Substitutions in a minibinder against a Bacillota ATPase domain protein

The target was a histidine kinase/HSP90-like ATPase domain-containing protein from Bacillota.

Target sequence, possibly a single domain of the protein: MNREKFNFIVPAKAENLSMVRLTTSAIASKSNFSIEKIEDLKLCISEICNIIIKSESSEVFNIEYFLESEEIEVSIVGLEKPKQELEDIEMSKMILKALIEDVTFSKDHIKIRLIV

Starting binder sequence: NELKREFRETREREREGMIPILKILKALIKAIDDADDDDDDDDGGIRSFLQPLFNIALEPLRQFLRQSQRVMDALDQ

The two are predicted to dock like this:
């Protein structure tokens, strides 16, 4: 049960997406993930952040990482009811499900789990 | 800013062009999931057949998303 927790909070703005991706890469690199899996995780997190921006469901990207030797769990939390209905959100959900097998969409958070 | 707006509009049209590939991926996910729900182990061969097809269909989506990220990162600099 050697589970490390990382918390990362920045304003929910497109200019901060590169910082979110760098942080994700740095944390995931502590485990034995392939470069391809880390890239897929970064694509997923970017897509979730884009959903948050477009739907205005949070003023911040509030991201919790739980890291183990063979697994990373990423939760984007504190989400509120979308203030704008966007057709593009359903496409984003399809993209996420295609990229990462274990993704959960909940009312107040979106969770991704990636296993080595 | 005007260039960024034009790029976002073009990107949205290109994302709509990805809808056929997303439908194929969704169907493959469902078929693979259905194969895993069977208690009979005979379906193990079906999953191993479908997984390569899924991986092939996924690659165009990855390339599109990676290219879009690179362009957006360059424009935000």
């Amino acid at each position: 049960m050697n589970r490390e927790k990382f918390n990362f909070i920045v304003p929910a703005k497109a200019e901060n997406l590169s910082m979110v991706r760098l942080t994700t890469s740095a944390i995931a690199s502590k485990s034995n993930f392939s470069i391809e899996k880390i890239e897929d995780l970064k694509l997923c997190i970017s897509e979730i952040c884009n959903i948050i921006i477009k739907s205005e469901s949070s003023e911040v990207f509030n991201i919790e990482y739980f890291l183990e030797s063979e697994e990373i769990e990423v939760s984007i939390v504190g989400l509120e009811k979308p203030k704008q209905e966007l057709e593009d959100i359903e496409m984003s959900k399809m993209i996420l499900k295609a990229l990462i097998e274990d993704v959960t969409f909940s009312k107040d958070h979106i969770k991704i789990r990636l296993i080595v | 800013n005007e260039l960024k707006r034009e790029f976002r509009e073009t990107r949205e049209r290109e994302r709509e062009g990805m809808i056929p590939i997303l439908k194929i991926l969704k169907a493959l996910i469902k078929a693979i999931d259905d194969a895993d729900d069977d208690d009979d182990d005979d379906d193990g061969g079906i999953r191993s057949f479908l997984q390569p097809l899924f991986n092939i269909a996924l690659e165009p989506l990855r390339q599109f998303l990676r290219q879009s990220q690179r362009v957006m990162d360059a424009l935000d600099q």

All structures and binding effects described here were predicted by computation, and none was measured in a laboratory.

The first trial checked Q69V in silico, and it looked like a wash. Binder Gln69, in helix 2, had rested against target Arg21, and valine did the same, although binder Arg15 lost contact with target Met91. A polar side chain at position 69 therefore seemed dispensable in this setting. The starting design remained the parent, the best design so far and the basis for the next trial.

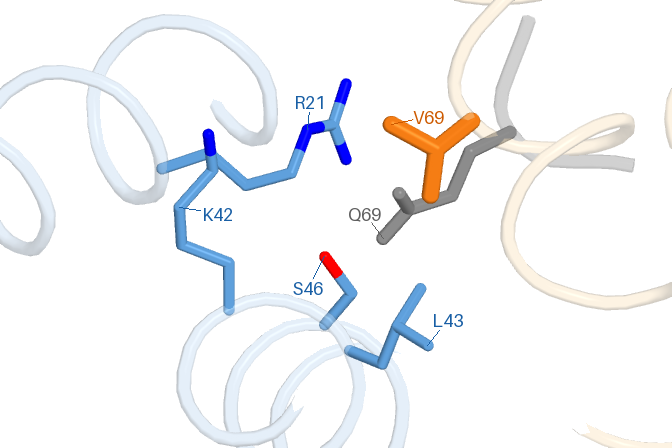
Q69V near target Arg21, Lys42, Leu43 and Ser46, with the old side chain in gray, the new one in orange and target residues in blue. These views use one predicted model apiece and draw its polar contacts as dashes; only those that persist from model to model count as bonds in the text.

Relative to the parent, L25A/R62H made a poorer predicted binder. Binder Arg62 in helix 2 had formed salt bridges with target Glu36 and Asp40, while binder Leu25 in helix 1 only grazed target Ala98. The variant could not be placed reliably on the target. Histidine, shorter and mostly uncharged, would probably serve those carboxylates poorly, but either substitution could have caused the loss.

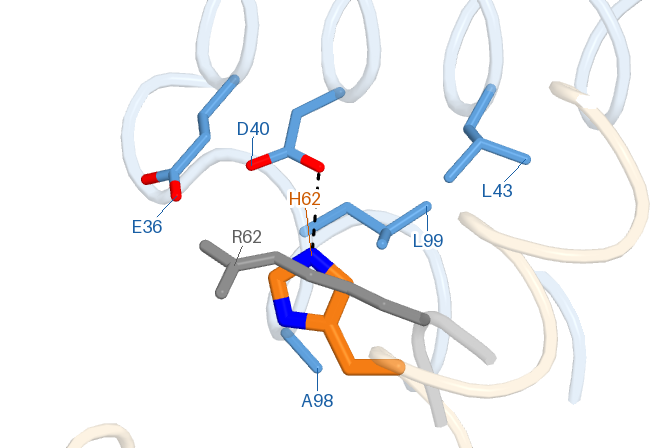
R62H with target Glu36, Asp40, Leu43, Ala98 and Leu99.

Once L25A was introduced alone, the binder was predicted to bind more loosely, again without a dependable binding geometry. The faint contact between binder Leu25 and target Ala98 hardly explained this. The leucine may instead have supported the binder's own helical packing, and it was retained.

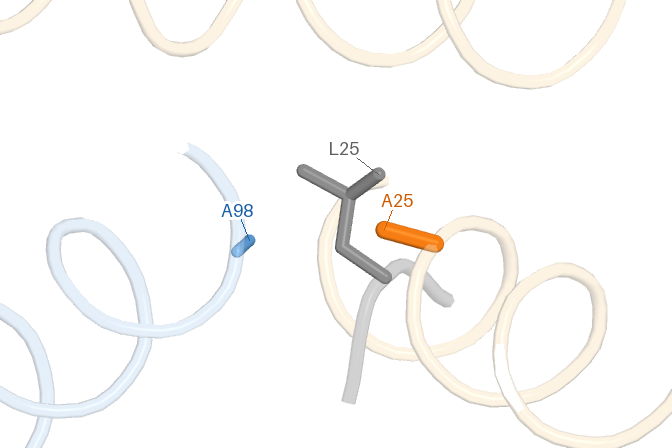
L25A beside target Ala98.

The substitution K23A was predicted to make the design bind better. Binder Lys23 in helix 1 had only brushed target Met94, and alanine made no lasting contact. Elsewhere, binder Arg15, Arg62 and Phe64 gained packing against target Asp88, Leu99 and Ile95, respectively. Binder Arg15 lost its salt bridge to target Glu47 and hydrogen bond to target Ser92, and binder Leu22 left target Met91. The benefit was probably indirect, perhaps reflecting alanine's preference for helices. K23A was carried forward.

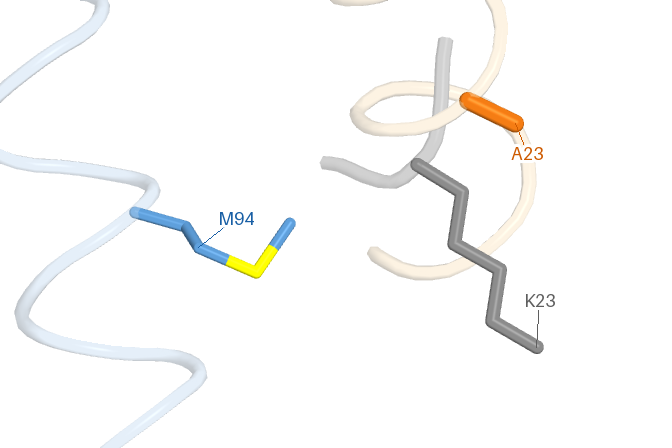
K23A beside target Met94.

With L65M in place, predicted binding was weaker than for the new parent. Binder Leu65 in helix 2 had nestled among target Leu43, Glu47, Ile95 and Leu96, whereas the variant had no trustworthy placement. Methionine is also hydrophobic, so this largely nonpolar patch seemed to prefer leucine's branched, less flexible shape.

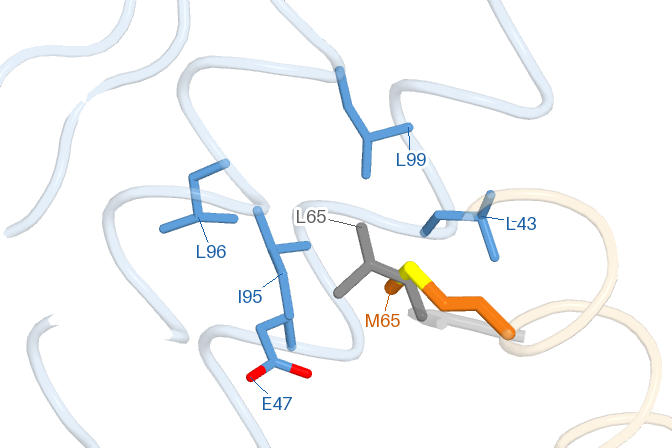
L65M among target Leu43, Glu47, Ile95, Leu96 and Leu99.

With R66Y, the modelled binder held the target far less firmly. Binder Arg66 in helix 2 had lain against target Leu43, and no convincing complex emerged with tyrosine. Arginine can offer its flexible hydrocarbon stem for packing while keeping its charge in water, an arrangement that a rigid ring may have failed to reproduce.

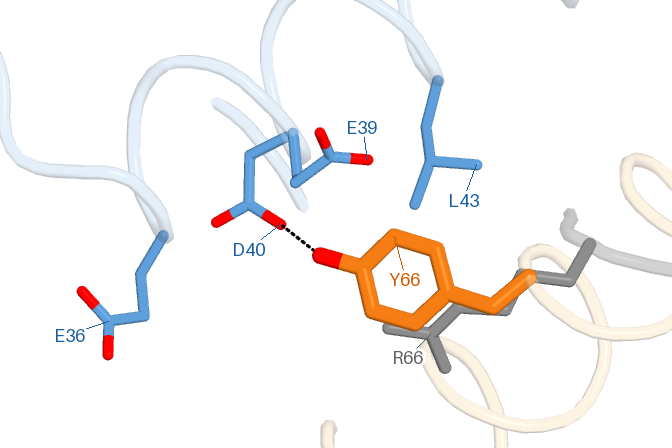
R66Y with target Glu36, Glu39, Asp40 and Leu43.

Checked in silico, L61M looked like a downgrade. Binder Leu61 in helix 2 had packed against target Ile95, and the variant's position on the target was uncertain. As at position 65, similar hydrophobicity apparently did not make up for a different shape.

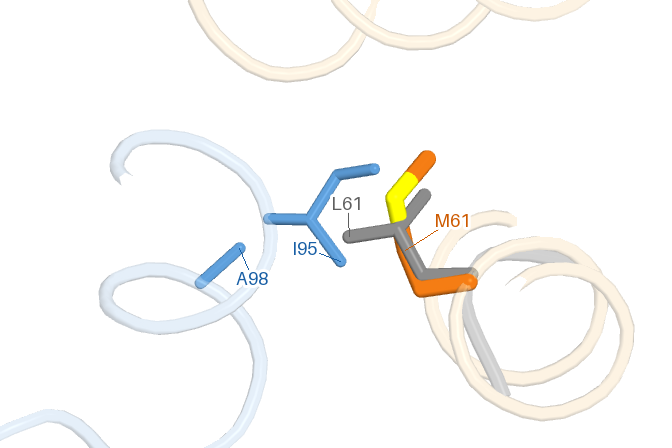
L61M near target Ile95 and Ala98.

Compared with the parent, L58F/R62E gave a far poorer predicted binder. In helix 2, binder Leu58 had lightly touched target Ala98 and Leu99, while binder Arg62 had formed a salt bridge with target Asp40 and packed against target Leu43 and Leu99. No reliable complex was obtained. Repulsion between the new glutamate and target Asp40 was a plausible cause, though the bulkier phenylalanine could have contributed.

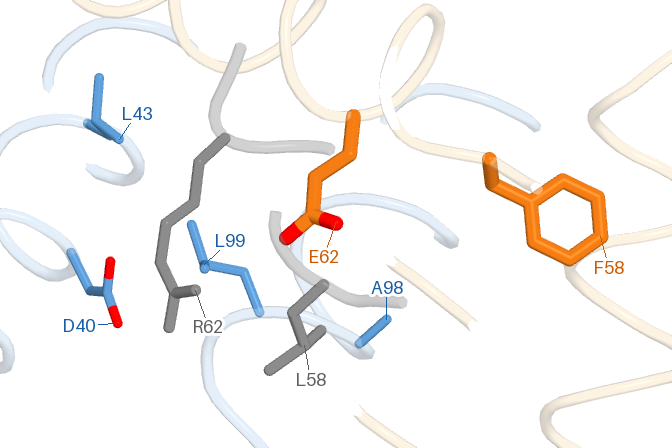
L58F/R62E laid onto the parent's pose, with target Asp40, Leu43, Ala98 and Leu99.

Once D76Y was made, the binder was predicted to bind about as before. Binder Asp76, at the end of helix 2, had touched target Ala14 and Glu15, hydrogen bonding to the glutamate's backbone while sitting near its negative charge. Tyrosine kept only the contact with target Ala14, and binder Met72 traded target Leu17 for Ala14. Relief of repulsion may have balanced the lost interactions. The parent was unchanged.

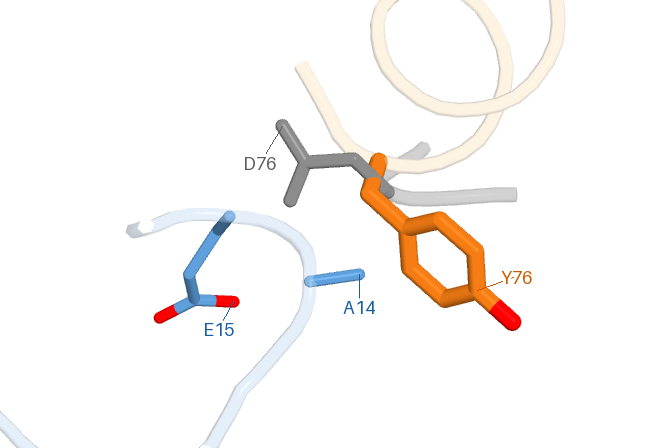
D76Y beside target Ala14 and Glu15.

At the same position, D76A made the design bind better in the calculations. Alanine gave up the hydrogen bond and the negative charge, as tyrosine had, but stayed against both target Ala14 and Glu15. The comparison suggested that removing the charge paid off when the replacement was small enough to preserve the fit. D76A joined K23A in the parent.

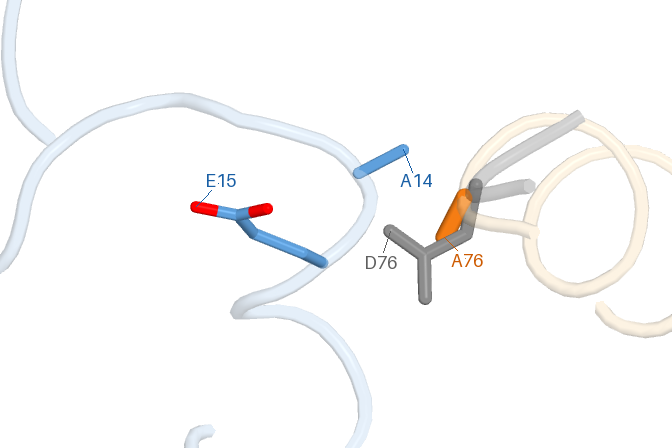
D76A beside target Ala14 and Glu15.

With L25I/F64M/L65F in place, computed binding was weaker than for the parent. Binder Ile25 still skimmed target Ala98, binder Met64 still met target Ile95, and binder Phe65 added target Leu99 to leucine's former partners. Binder Leu58 and Ser68 also gained contacts, but binder Arg15 lost its salt bridge to target Asp88, and binder Arg62 and Gln69 left target Leu99 and Ser46, respectively. The larger ring may have displaced its neighbours, although its effect was not isolated.

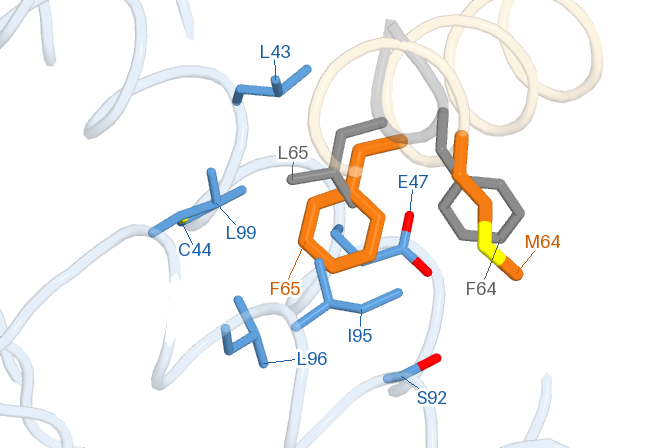
F64M/L65F with target residues including Leu43, Glu47, Ile95, Leu96 and Leu99.

With R15L/R66P, the binder was expected to hold the target far less firmly. Binder Arg15 in helix 1 had paired with target Asp88 and leaned on target Met91, while binder Arg66 had contacted target Leu43. The variant found no well-defined binding arrangement. Leucine cannot form a salt bridge, and proline tends to disrupt helices, so both substitutions were suspects.

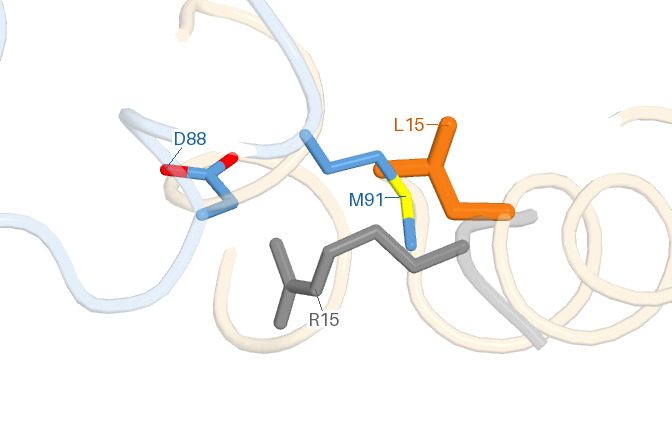
R15L laid onto the parent's pose, with target Asp88 and Met91.

Evaluated in silico, I19T/M72V appeared to be a downgrade. In helix 1, threonine lost the contact of binder Ile19 with target Met91. In helix 2, binder Met72 had reached target Leu17, Asn50 and Ile53, whereas valine scarcely reached target Ala14 and Leu17. Other contacts shifted both ways, with binder Gln69 gaining a hydrogen bond to target Ser46 and binder Leu65 leaving target Glu47. Either smaller side chain may have left a gap.

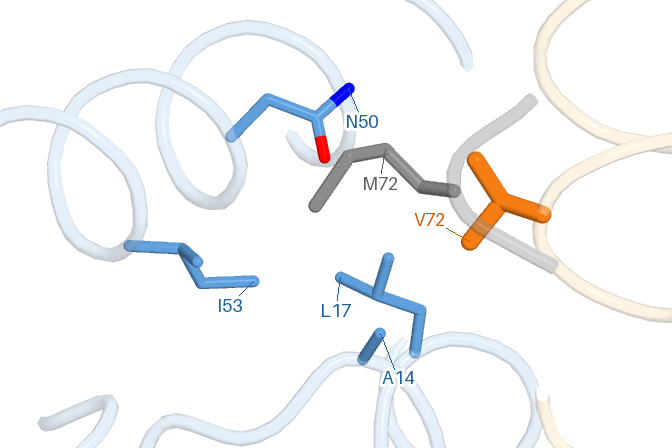
M72V with target Ala14, Leu17, Asn50 and Ile53.

Relative to the parent, S68E/M72Q produced a better predicted binder. Binder Gln72 exchanged methionine's packing for contact with target Ala14 and a hydrogen bond to target Asn50, a natural partner for another amide. One turn away, binder Ser68 had been at the fringe of target Glu47 and Asn50, and glutamate brought a like charge near the former. Binder Arg15 switched its salt bridge from target Asp88 back to Glu47. Binder Leu25 and Lys26 gained packing against target Ala98 and Met94, respectively, while binder Leu61 left target Ile95. The new hydrogen bond may have helped, but neither substitution was tested alone. Both were carried forward.

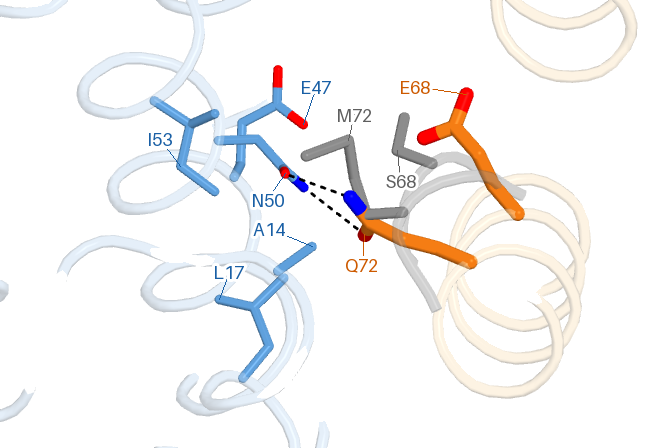
S68E/M72Q with target Ala14, Leu17, Glu47, Asn50 and Ile53.

Once L22Y/R66V was introduced, the binder was predicted to bind much more loosely. Binder Leu22 in helix 1 had fitted against target Met91, Met94 and Ile95, and tyrosine no longer engaged Met94. Binder Val66 packed against target Leu43, which arginine only grazed in this parent. Binder Arg15 lost target Met91, and binder Ile29 replaced Leu25 against target Ala98. The ring may have shifted helix 1, or valine, a poor helix former, may have weakened helix 2.

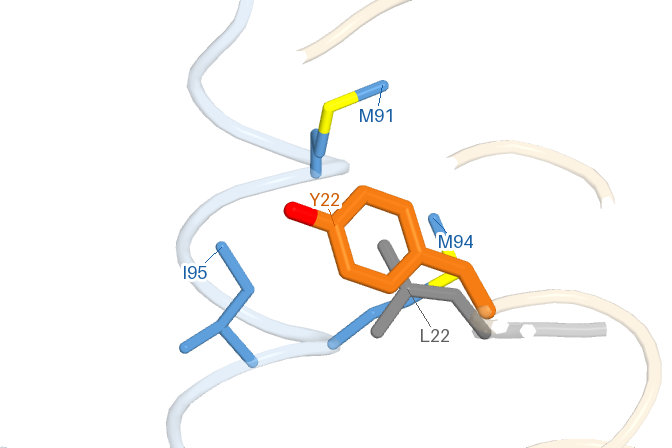
L22Y with target Met91, Met94 and Ile95.

The pair R15H/L22F made the design bind far worse in the predictions. Binder His15 kept neither arginine's salt bridge to target Glu47 nor its contact with target Met91. Binder Phe22 retained target Met91 and Met94 but lost Ile95. Binder Ile19 and Leu25 also lost packing, and gains elsewhere, including a salt bridge from binder Arg47 to target Glu101, did not compensate. An aromatic residue at position 22 again seemed a poor fit, though it again came with another substitution.

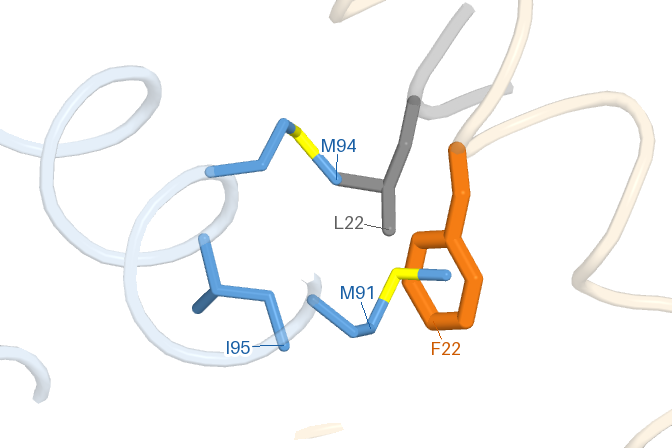
L22F with target Met91, Met94 and Ile95.

With I21L/A35I/F64Q in place, predicted binding was stronger than for the parent. Binder positions 21 and 35 in helix 1 and 64 in helix 2 had no persistent target contact before or after. Binder Leu61 regained target Ile95 and binder Leu65 reached target Leu99, while binder Leu22 and Leu25 lost packing with target Met94 and Ala98, respectively. These exchanges did not clearly explain the gain, which may have arisen within the binder's fold. The variant became the parent.

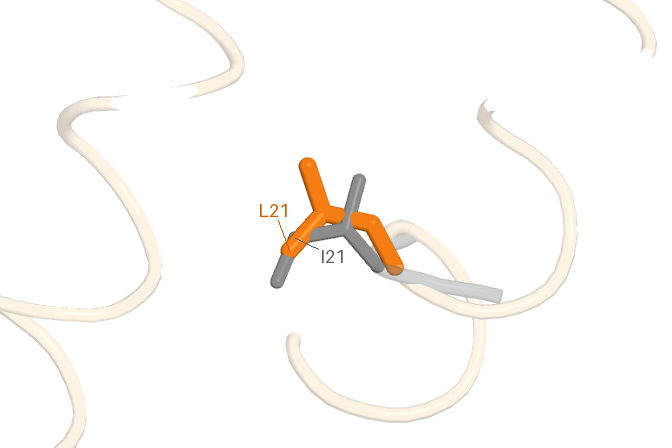
I21L, with no target residue close enough to be drawn.

With E12R/E68K/Q69V, the modelled binder held the target much less firmly. Binder position 12 in helix 1 made no consistent contact with either side chain. Binder Glu68 had none in this parent, but lysine formed a salt bridge with target Glu47 and approached the like charge of target Lys54. Binder Val69 stayed against target Arg21 without glutamine's hydrogen bond to it, a bond absent when Q69V had been neutral. Binder Glu16 and Ile19 gained packing, but binder Arg15 lost target Glu47 and Met91, perhaps through competition from the lysine.

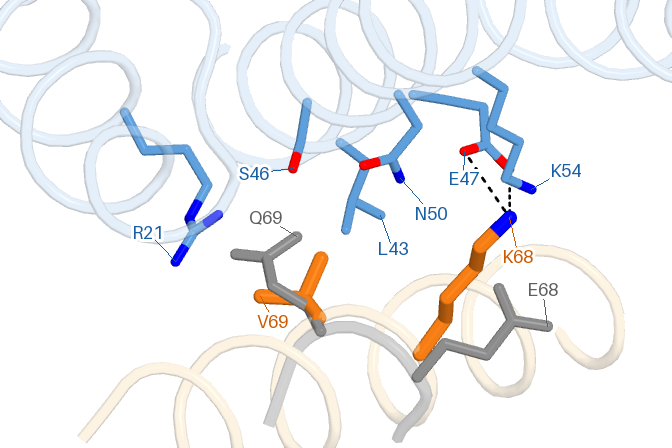
E68K/Q69V with target Arg21, Leu43, Ser46, Glu47, Asn50 and Lys54.

Checked in silico, L25I/E68K looked like a large downgrade. Binder Ile25, like leucine, made only glancing contact with target Ala98. Binder Lys68 again paired with target Glu47 near target Lys54. Binder Arg15 gave up its bridge to that glutamate and packed against target Asp88, while binder Leu61 lost target Ile95. The recurrence cast suspicion on E68K without isolating it, and showed that a new salt bridge need not improve a design.

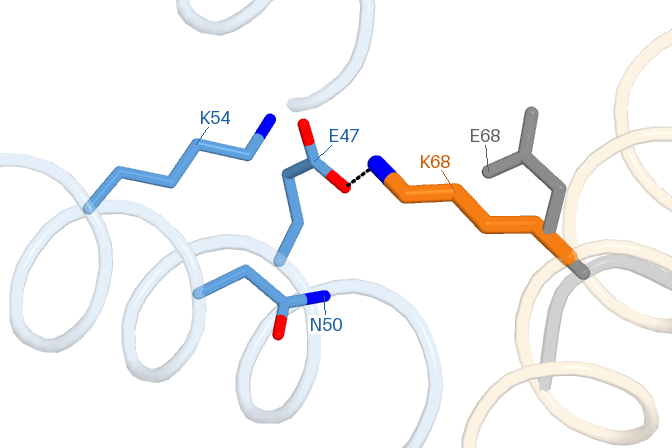
E68K with target Glu47, Asn50 and Lys54.

The best design overall carried I21L/K23A/A35I/F64Q/S68E/M72Q/D76A. It was predicted to bind far better than the starting design, with a confidently modelled interface.

Final binder sequence: NELKREFRETREREREGMIPLLAILKALIKAIDDIDDDDDDDDGGIRSFLQPLFNIALEPLRQQLRQEQRVQDALAQ

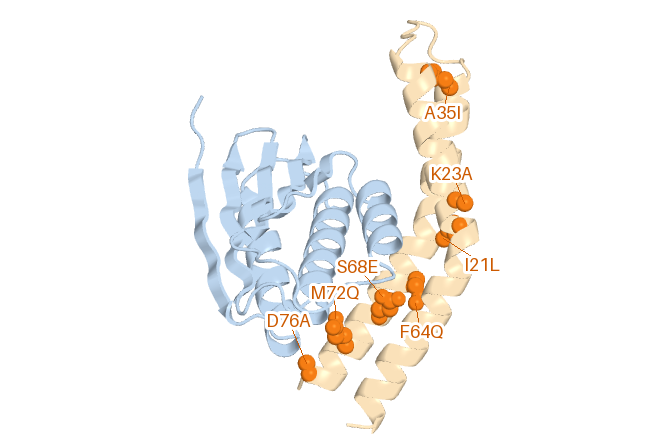
The whole final complex, with the target in pale blue, the binder in pale orange and side chains that differ from the start as orange spheres.

The predictions favored a leucine-rich centre, with binder Leu22, Leu58, Leu61 and Leu65, assisted by Ile19, covering the nonpolar surface of target Leu43, Met91, Ile95, Ala98 and Leu99. Around it, the best design matched charges, pairing binder Arg15 with target Glu47, binder Arg62 with target Asp40, and binder Asp73 with target Arg21. Binder Gln69 and Gln72 supplied hydrogen bonds to target Arg21 and Asn50, respectively. Alanine at binder position 23, and at 76 beside target Glu15, gave the only gains traceable to single substitutions.

The predictions disfavored methionine at binder positions 61 and 65, alanine at 25 and tyrosine at 66. Less certainly, because the substitutions came in groups, they argued against aromatic rings at 22, 58 and 65, smaller side chains at 19 and 72, proline or valine at 66, lysine at 68, and replacing binder Arg15 or Arg62. Overall, they favored preserving the central leucines and the surrounding salt bridges while refining the edge of the interface and the positions behind it.